The surface this nanobody covers is a patch made mostly of loops on a blue (type 1) copper domain-containing protein from Betaproteobacteria, with aromatic side chains and prolines set among charges of both signs. All structures and outcomes here are computed predictions, and none comes from an experiment.

The target sequence: MQTKSIARGLRAGLLATALAGGAAVAAEHEVRIVQYAYAPAELTIKAGDTVTWINGEKRVSHSVLFSATGEESERFFPGERWSRTFDQPGRFEYRCGPHPEMKGLVVVEP

The starting nanobody: QVQLAETGGGLVQPGGARTLSCAASESILSLKLVGWYRQAPGKPRELVAEIFSDGTLKYGDSLKGRFTISRDNAANTVNLQMNNLAPEDTALYYCNAEFKPGGEYYQYWGQGTQVTVSS

Predicted structure:
């Protein structure tokens, strides 16, 4: 039944059982920050997925500031990361707080 | 290269106040930003406050209203006024600056000043 390798109706009845209907497994996505840019700059995901931003710079901290809400991540320094799960479909424009020229977009599909 | 030096730390009673100063080797008006971070043992570093070269301010979410950051251009310092201090404010407070010598931004740190809030 599942990505979790759990089955019911086992030794005798457990050969190749079709799954009961289930929710899609939430996926994880990565955005790297290099050369004052989010890579990829535009990322399309499904509702329920998690995005992790990883600061790949050597000398400079960054953040993720969502334009519509004003929500801003903590500042993360070289080698650090920040994650957010997106539960609602929509277009989520963002930028770096201290570096407003750095822009990105998360598109969340149902 | 920017040198940053913090002063003003020490022991303070709960409910007390304290001002920290960050002196810089470059003019504070030439720095992209100057800010204060803090870190308690075993906890992640957190932003306390920062001031940008254009005068824009940012405060950490949990610290709004108790702490004030300002520039003193004559002294070439960035100051953090802390009011109504509580034991959870006990931390190493350190100055951070971002500067763009020759077109590439660098971040610089002071060595920090300890603030200890106890009864």
């Amino acid at each position: 039944m599942q990505t979790k390798s759990i089955a019911r109706g086992l030794r005798a009845g457990l050969l190749a059982t079709a799954l009961a209907g289930g929710a899609a497994v939430a996926a994880e996505h990565e955005v790297r920050i290099v050369q004052y840019a989010y890579a990829p700059a535009e990322l399309t995901i499904k509702a329920g997925d998690t995005v992790t931003w990883i600061n790949g710079e050597k000398r400079v901290s960054h953040s993720v500031l969502f334009s519509a809400t004003g929500e801003e991540s903590e500042r993360f320094f070289p080698g650090e990361r920040w994650s957010r799960t997106f539960d609602q479909p929509g277009r989520f424009e963002y930028r770096c707080g201290p570096h407003p020229e750095m822009k990105g977009l998360v598109v969340v599909e149902p | 290269q920017v040198q940053l030096a913090e002063t003003g730390g020490g022991l303070v009673q709960p409910g007390g106040a304290r001002t920290l100063s960050c002196a810089a080797s470059e003019s504070i008006l030439s720095l992209k930003l100057v800010g204060w971070y803090r870190q308690a043992p075993g906890k992640p570093r957190e932003l306390v406050a920062e001031i940008f070269s254009d005068g824009t301010l940012k405060y950490g979410d949990s610290l709004k209203g108790r702490f004030t950051i300002s520039r003193d251009n004559a002294a070439n310092t960035v100051n953090l006024q802390m009011n109504n201090l509580a034991p959870e404010d006990t931390a190493l407070y350190y100055c951070n600056a971002e500067f763009k010598p020759g077109g590439e931004y660098y971040q610089y740190w002071g060595q920090g000043t300890q603030v200890t809030v106890s009864s």

Residues are numbered sequentially along each chain, without an antibody numbering scheme. Each candidate is built from the incumbent, meaning the best design so far, and compared with it.

The first candidate combines L33F, E98K and Y106N, and it ranks lower. In the starting design, L33 in CDR1 grazes the target's R75 and P98. In CDR3, E98 hydrogen-bonds to and packs against target H99, and Y106 rests on target R59. The candidate has no reliable pose. Reversing the charge beside the histidine is a plausible cause, but the other changes could contribute.

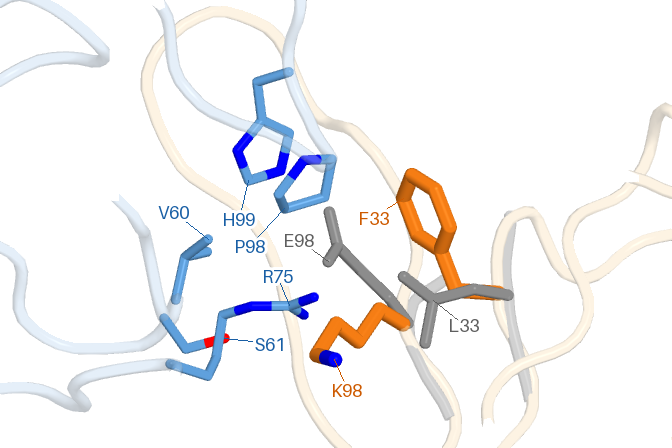
L33F and E98K laid onto the incumbent's pose near target R75, P98 and H99, with old side chains gray, new ones orange and target residues blue. Only one of the repeated predictions is pictured each time, with dashes for its possible hydrogen bonds; a bond that most other predictions lack is treated as absent in the text.

Pairing L33K with E98Q also gives a predicted loss, again without a dependable pose. Glutamine keeps the length of the binder's glutamate and can still hydrogen-bond, but it lacks the charge. The lysine, meanwhile, brings a positive charge near target R75. Either could be unfavorable.

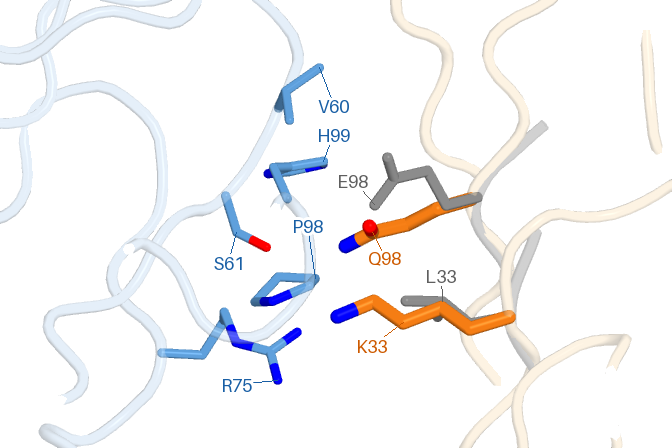
E98Q and L33K laid onto the incumbent's pose near target V60, R75, P98 and H99.

With Y105M and Y106R in CDR3, predicted binding is reduced. The binder's Y105 packs against target Y36 and H99, and its backbone hydrogen-bonds to Y36. Methionine gives up the flat ring, while arginine at 106 would face the like charge of target R59. No convincing pose emerges to tell these effects apart.

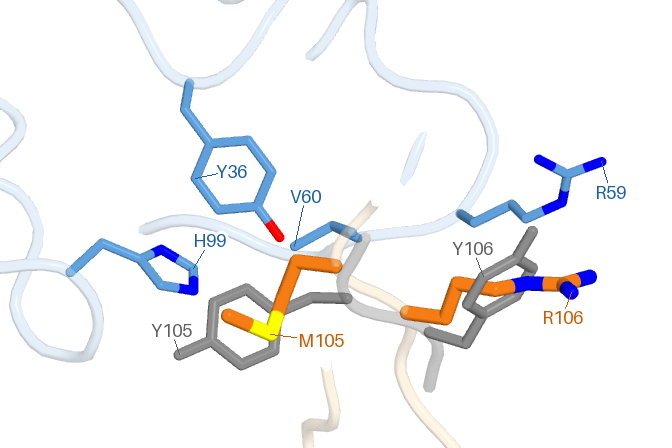
Y105M and Y106R with target Y36, R59, V60 and H99.

E98N, made alone, ranks lower and leaves the placement uncertain. Asparagine is neutral and shorter than glutamate, so it may be unable to keep the hydrogen bond and packing with target H99. This time the loss belongs to binder position 98 alone.

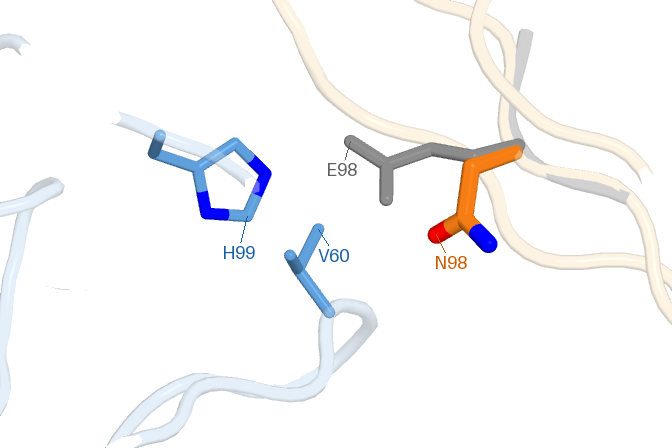
E98N laid onto the incumbent's pose beside target V60 and H99.

Next come F52M, E104N and Y105S, for a predicted loss. The binder's F52 in CDR2 packs on target P98, a favorable pairing of aromatic ring and proline, whereas E104 only skims Y36 and R59. Removing the rings at 52 and 105 probably costs packing, though the candidate has no trustworthy pose in which to check.

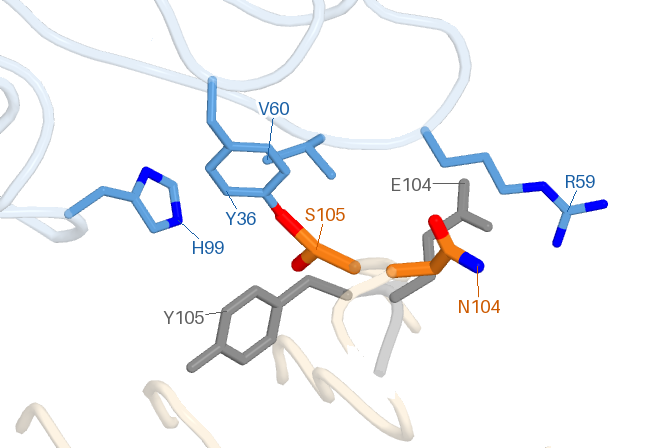
Y105S and E104N with target Y36, R59, V60 and H99.

N96L, at the base of CDR3, brings a large predicted gain. The asparagine has no steady contact with the target, while the leucine packs on target R59, whose long aliphatic stem can accommodate a hydrophobic neighbor. The pose also shifts. Binder E98 gains a hydrogen bond to target Y36, and target E101 now forms a salt bridge with binder K100 and a hydrogen bond with Y105. In exchange, Y106 leaves R59, and Q107 loses its bonds to the backbones of target R59 and S61. The gain may owe as much to this reseating as to the leucine's own contact. This candidate becomes the incumbent.

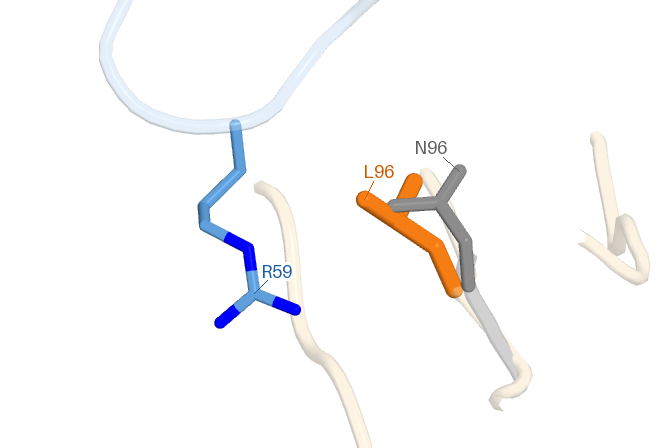
N96L beside target R59, with the earlier binder laid onto the candidate's pose.

On that background, Y105R ranks far lower. The binder's tyrosine now packs against target Y36, H99 and E101 and hydrogen-bonds to E101. Arginine might seem a natural partner for that glutamate, but the candidate finds no reliable pose, suggesting that a complementary charge cannot make up for the ring in this setting.

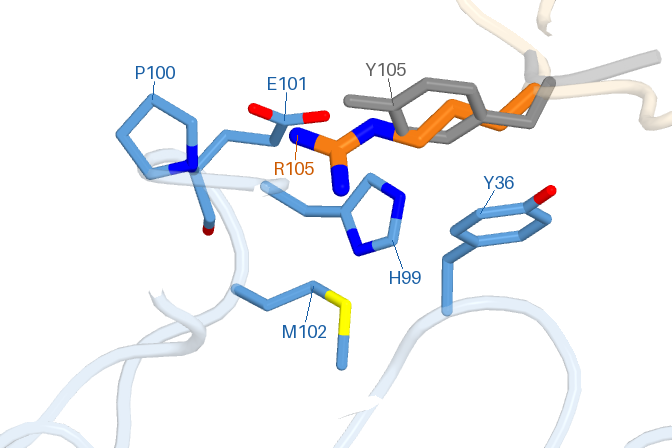
Y105R laid onto the incumbent's pose near target Y36, H99, P100 and E101.

Predicted binding is sharply reduced by L33F with L96I. Isoleucine loses the leucine's packing on target R59 and only brushes F77, while F33 lightly touches R75 and P98 where L33 grazed H99. The pose shifts back toward the starting contacts: binder R45 bridges to target E80, Y106 and Q107 return to R59, and K100 and Y105 let go of E101. Isoleucine's branching close to the backbone may be responsible, but it is not tested alone.

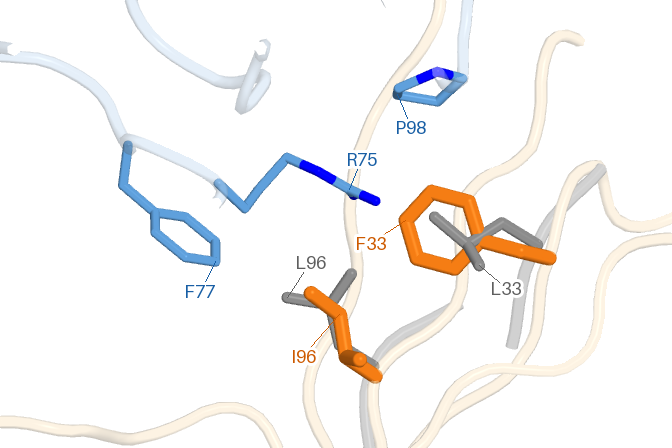
L33F and L96I with target R75, F77 and P98, the earlier binder laid onto the candidate's pose.

Combining L96I with Y105H produces a large predicted loss and no settled pose. This disturbs both the leucine on target R59 and the tyrosine against Y36, H99 and E101. Histidine is aromatic and polar, but it has less reach than tyrosine and may fall short of the glutamate.

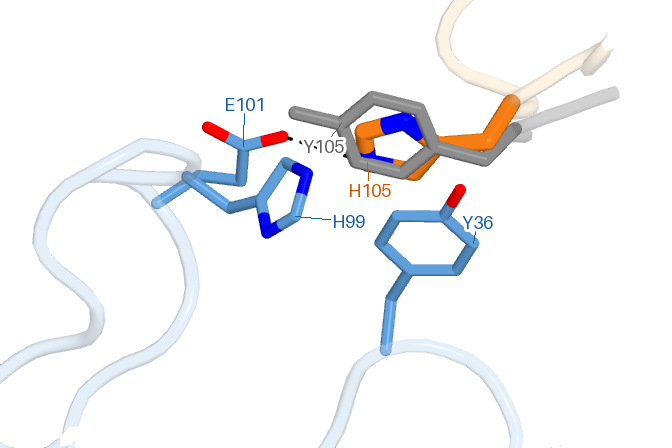
Y105H with target Y36, H99 and E101.

The candidate with L33V and Y105F ranks much lower and cannot be placed with confidence. Phenylalanine keeps the ring but lacks the hydroxyl suited to bonding with target E101. Valine shortens a side chain that only grazes target H99. The hydroxyl is the more obvious suspect, although the pair cannot prove it.

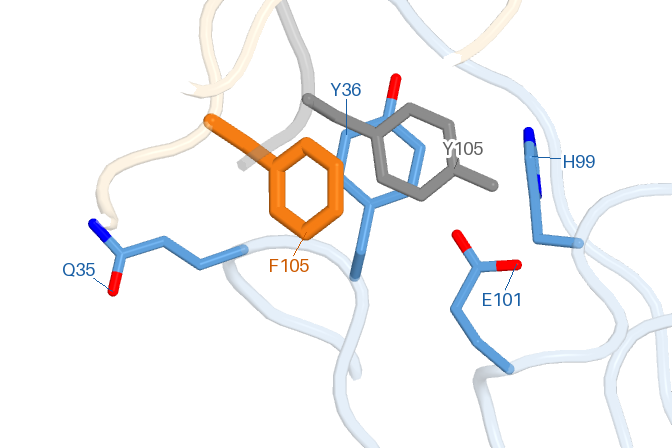
Y105F with target Q35, Y36, H99 and E101.

L33F, E50S and F52M together give a steep predicted loss, with the pose in doubt. Beyond enlarging the marginal L33, they alter the CDR2 side of the interface. Serine cannot make the salt bridge from binder E50 to target R75, and flexible methionine replaces the ring lying on target P98. Their separate costs are unknown.

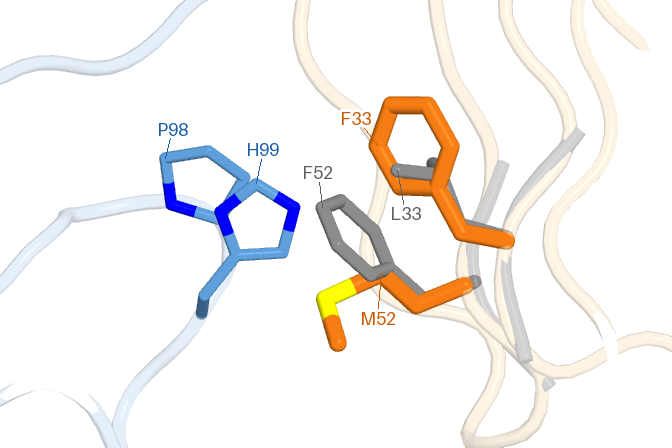
F52M and L33F laid onto the incumbent's pose near target P98 and H99.

Under Y105K alone, predicted binding is greatly reduced, and no credible pose remains. Lysine could in principle pair with target E101, but its thin chain offers little flat surface to Y36 and H99. As with arginine, the charge appears to be a poor trade for tyrosine in this incumbent.

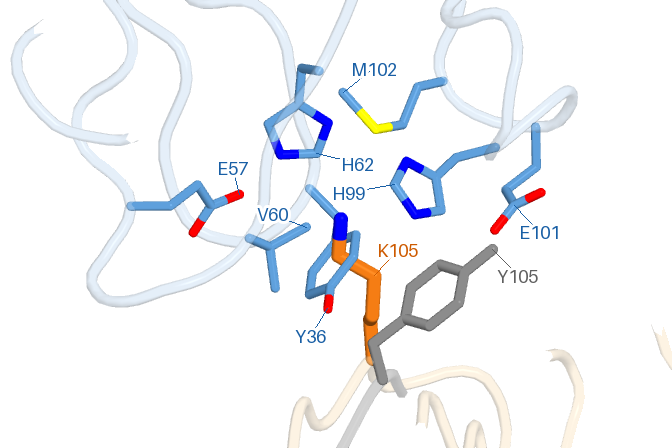
Y105K laid onto the incumbent's pose near target Y36, V60, H99 and E101.

A candidate carrying K32Y, Y105R and Q107A ranks higher. In CDR1, K32 has no steady contact, whereas Y32 hydrogen-bonds to the backbone of target P98. In CDR3, Q107 packs on target V60, while the smaller A107 packs on R59 and bonds to it through its own backbone. Framework W109 also gains a hydrogen bond to the backbone of R59. R105 makes no steady contact, giving up the tyrosine's interactions, and the bridge from binder K100 to target E101 is lost. Since Y105R alone is a large predicted loss, one or both companion changes presumably compensate for it or alter its surroundings. All three carry forward in the new incumbent.

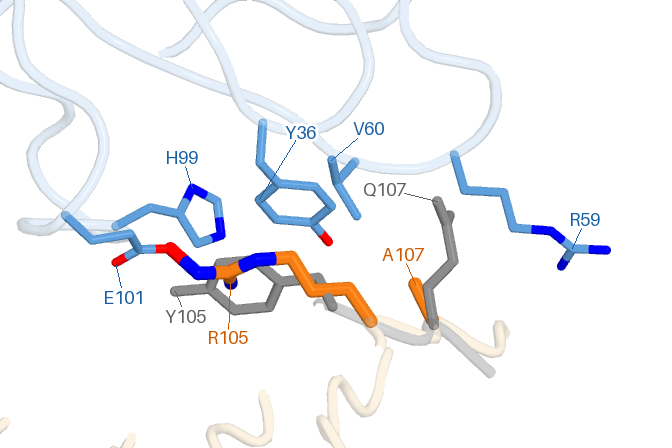
Y105R and Q107A with target Y36, R59, V60, H99 and E101.

K58Y with L96F ranks far lower. In CDR2, tyrosine packs on target R75 and G97 but forfeits the lysine's salt bridge to E72. F96 only grazes target R59, as L96 does in this incumbent, and A107 loses its packing there. Framework Y37 gains hydrogen bonds to target S61 and R75, which apparently do not cover the cost. The lost bridge and crowding by the phenylalanine are both possible causes.

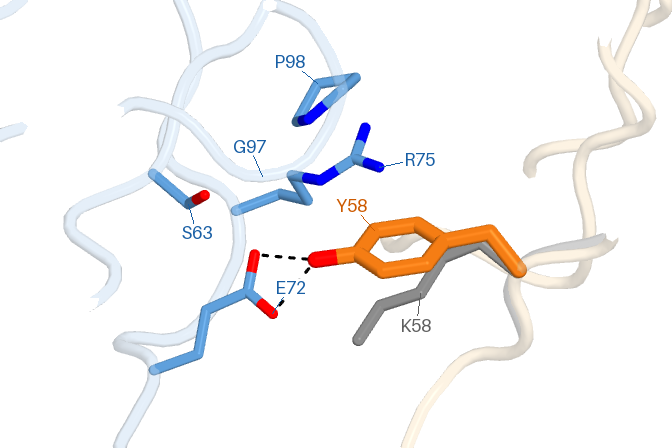
K58Y with target S63, E72, R75, G97 and P98.

A large predicted loss follows K58R with E98S, and the pose becomes unreliable. Arginine retains the charge that pairs with target E72, albeit in a different shape. Serine is the more drastic change, because binder E98 now hydrogen-bonds to target Y36 and H99 and packs on V60 and H99. So short a side chain is unlikely to span them.

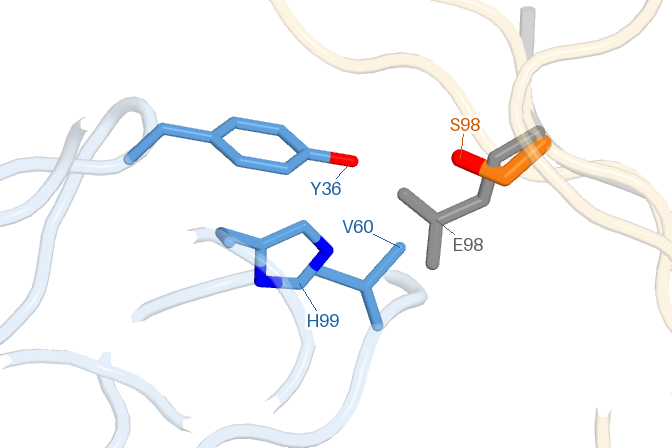
E98S laid onto the incumbent's pose near target Y36, V60 and H99.

With E98R alone, predicted binding is strongly reduced and there is no firm pose. Arginine is bulkier, oppositely charged and a hydrogen-bond donor where glutamate is an acceptor. Taken with the other replacements at this position, it suggests that the site between target Y36, V60 and H99 favors both the charge and the length of glutamate.

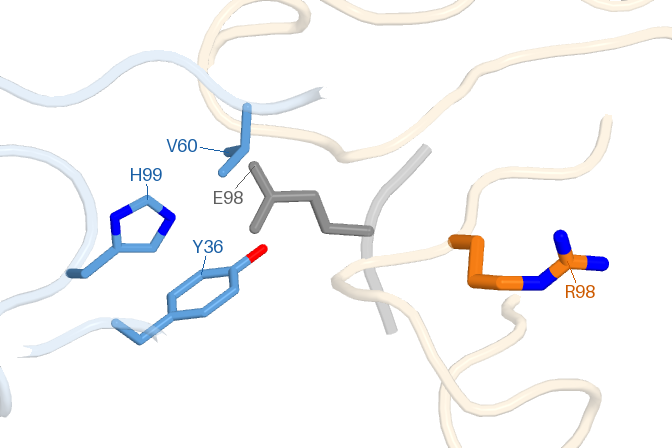
E98R with target Y36, V60 and H99.

F99L and P101R, both in CDR3, give a predicted gain. Neither binder position has a steady target contact before or after, so the contacts do not explain it. Replacing a proline could change how the loop bends, but that is conjecture, and neither change is tested separately. Both are kept in the new incumbent.

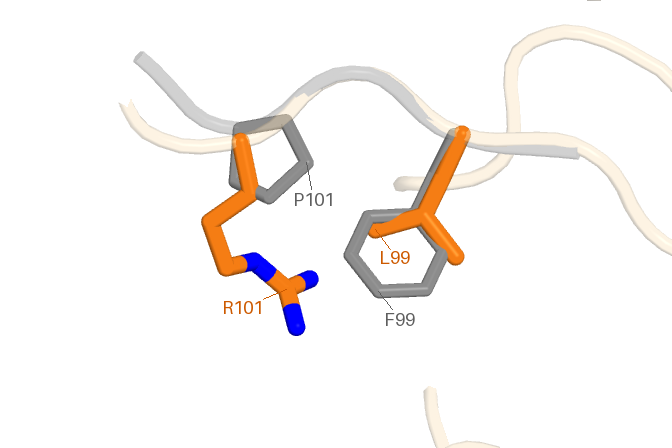
P101R and F99L, with no target residue close enough to be drawn.

L33F by itself ranks lower. The binder's leucine grazes target P98, and the phenylalanine merely grazes P98 and H99. A107 picks up a backbone hydrogen bond to target R59, so the contacts offer no clear reason for the loss. The larger ring may simply fit less comfortably within the binder.

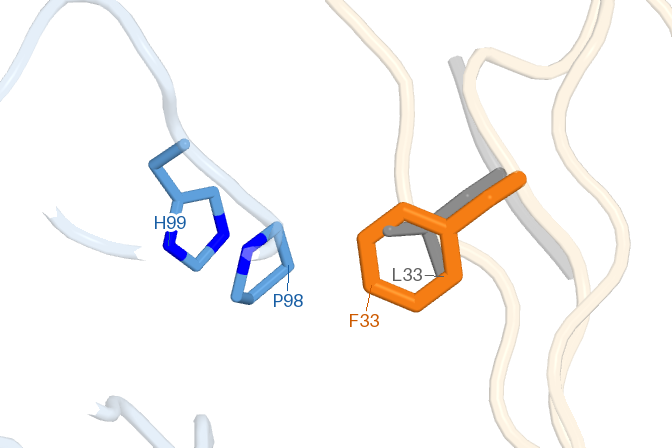
L33F with target P98 and H99.

The best design overall carries K32Y, N96L, F99L, P101R, Y105R and Q107A. It ranks far higher than the start, and its interface is predicted with confidence.

Its sequence: QVQLAETGGGLVQPGGARTLSCAASESILSLYLVGWYRQAPGKPRELVAEIFSDGTLKYGDSLKGRFTISRDNAANTVNLQMNNLAPEDTALYYCLAELKRGGERYAYWGQGTQVTVSS

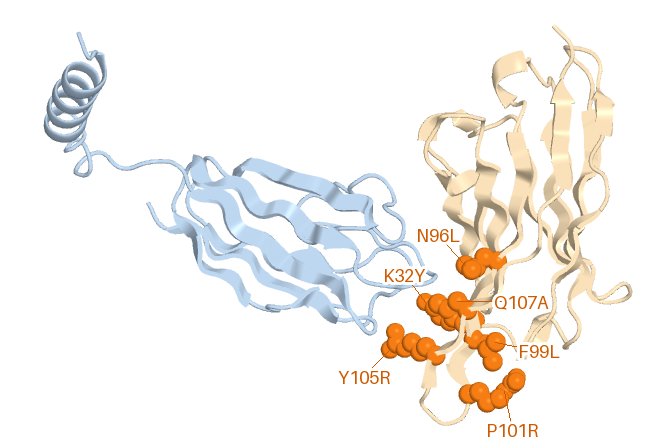
The whole final complex, target in pale blue and binder in pale orange, with side chains that differ from the start as orange spheres.

For this target, the predictions favor a glutamate at binder position 98, bonding to target Y36 and H99 and packing on V60. Every candidate that replaces it ranks lower. They also favor leucine at 96, which gives the clearest gain from a single change, perhaps by reseating the binder, since its own contact later fades.

Around that center, the best design matches target R75 with E50, target E72 with K58, and target P98 with the ring of F52 and a hydrogen bond from Y32. Framework Y37, R45 and W109 pack on target F77, L47 lies against R75, and the small A107 sits on R59, whose backbone bonds to W109. These positions are either unchanged throughout or changed only in combination, so their individual worth is less certain.

Position 105 depends on context. Tyrosine is favored until Y32 and A107 arrive, while in the final model R105 packs on target Y36 and E101 and forms a salt bridge with E101. L99 and R101 are favored as a pair, without steady contact of their own.

The predictions argue against shortening, neutralizing or reversing E98, putting phenylalanine at 33, and making 105 basic with no accompanying change. More tentatively, they disfavor isoleucine or phenylalanine at 96 and giving up the CDR2 salt bridges or the ring on target P98.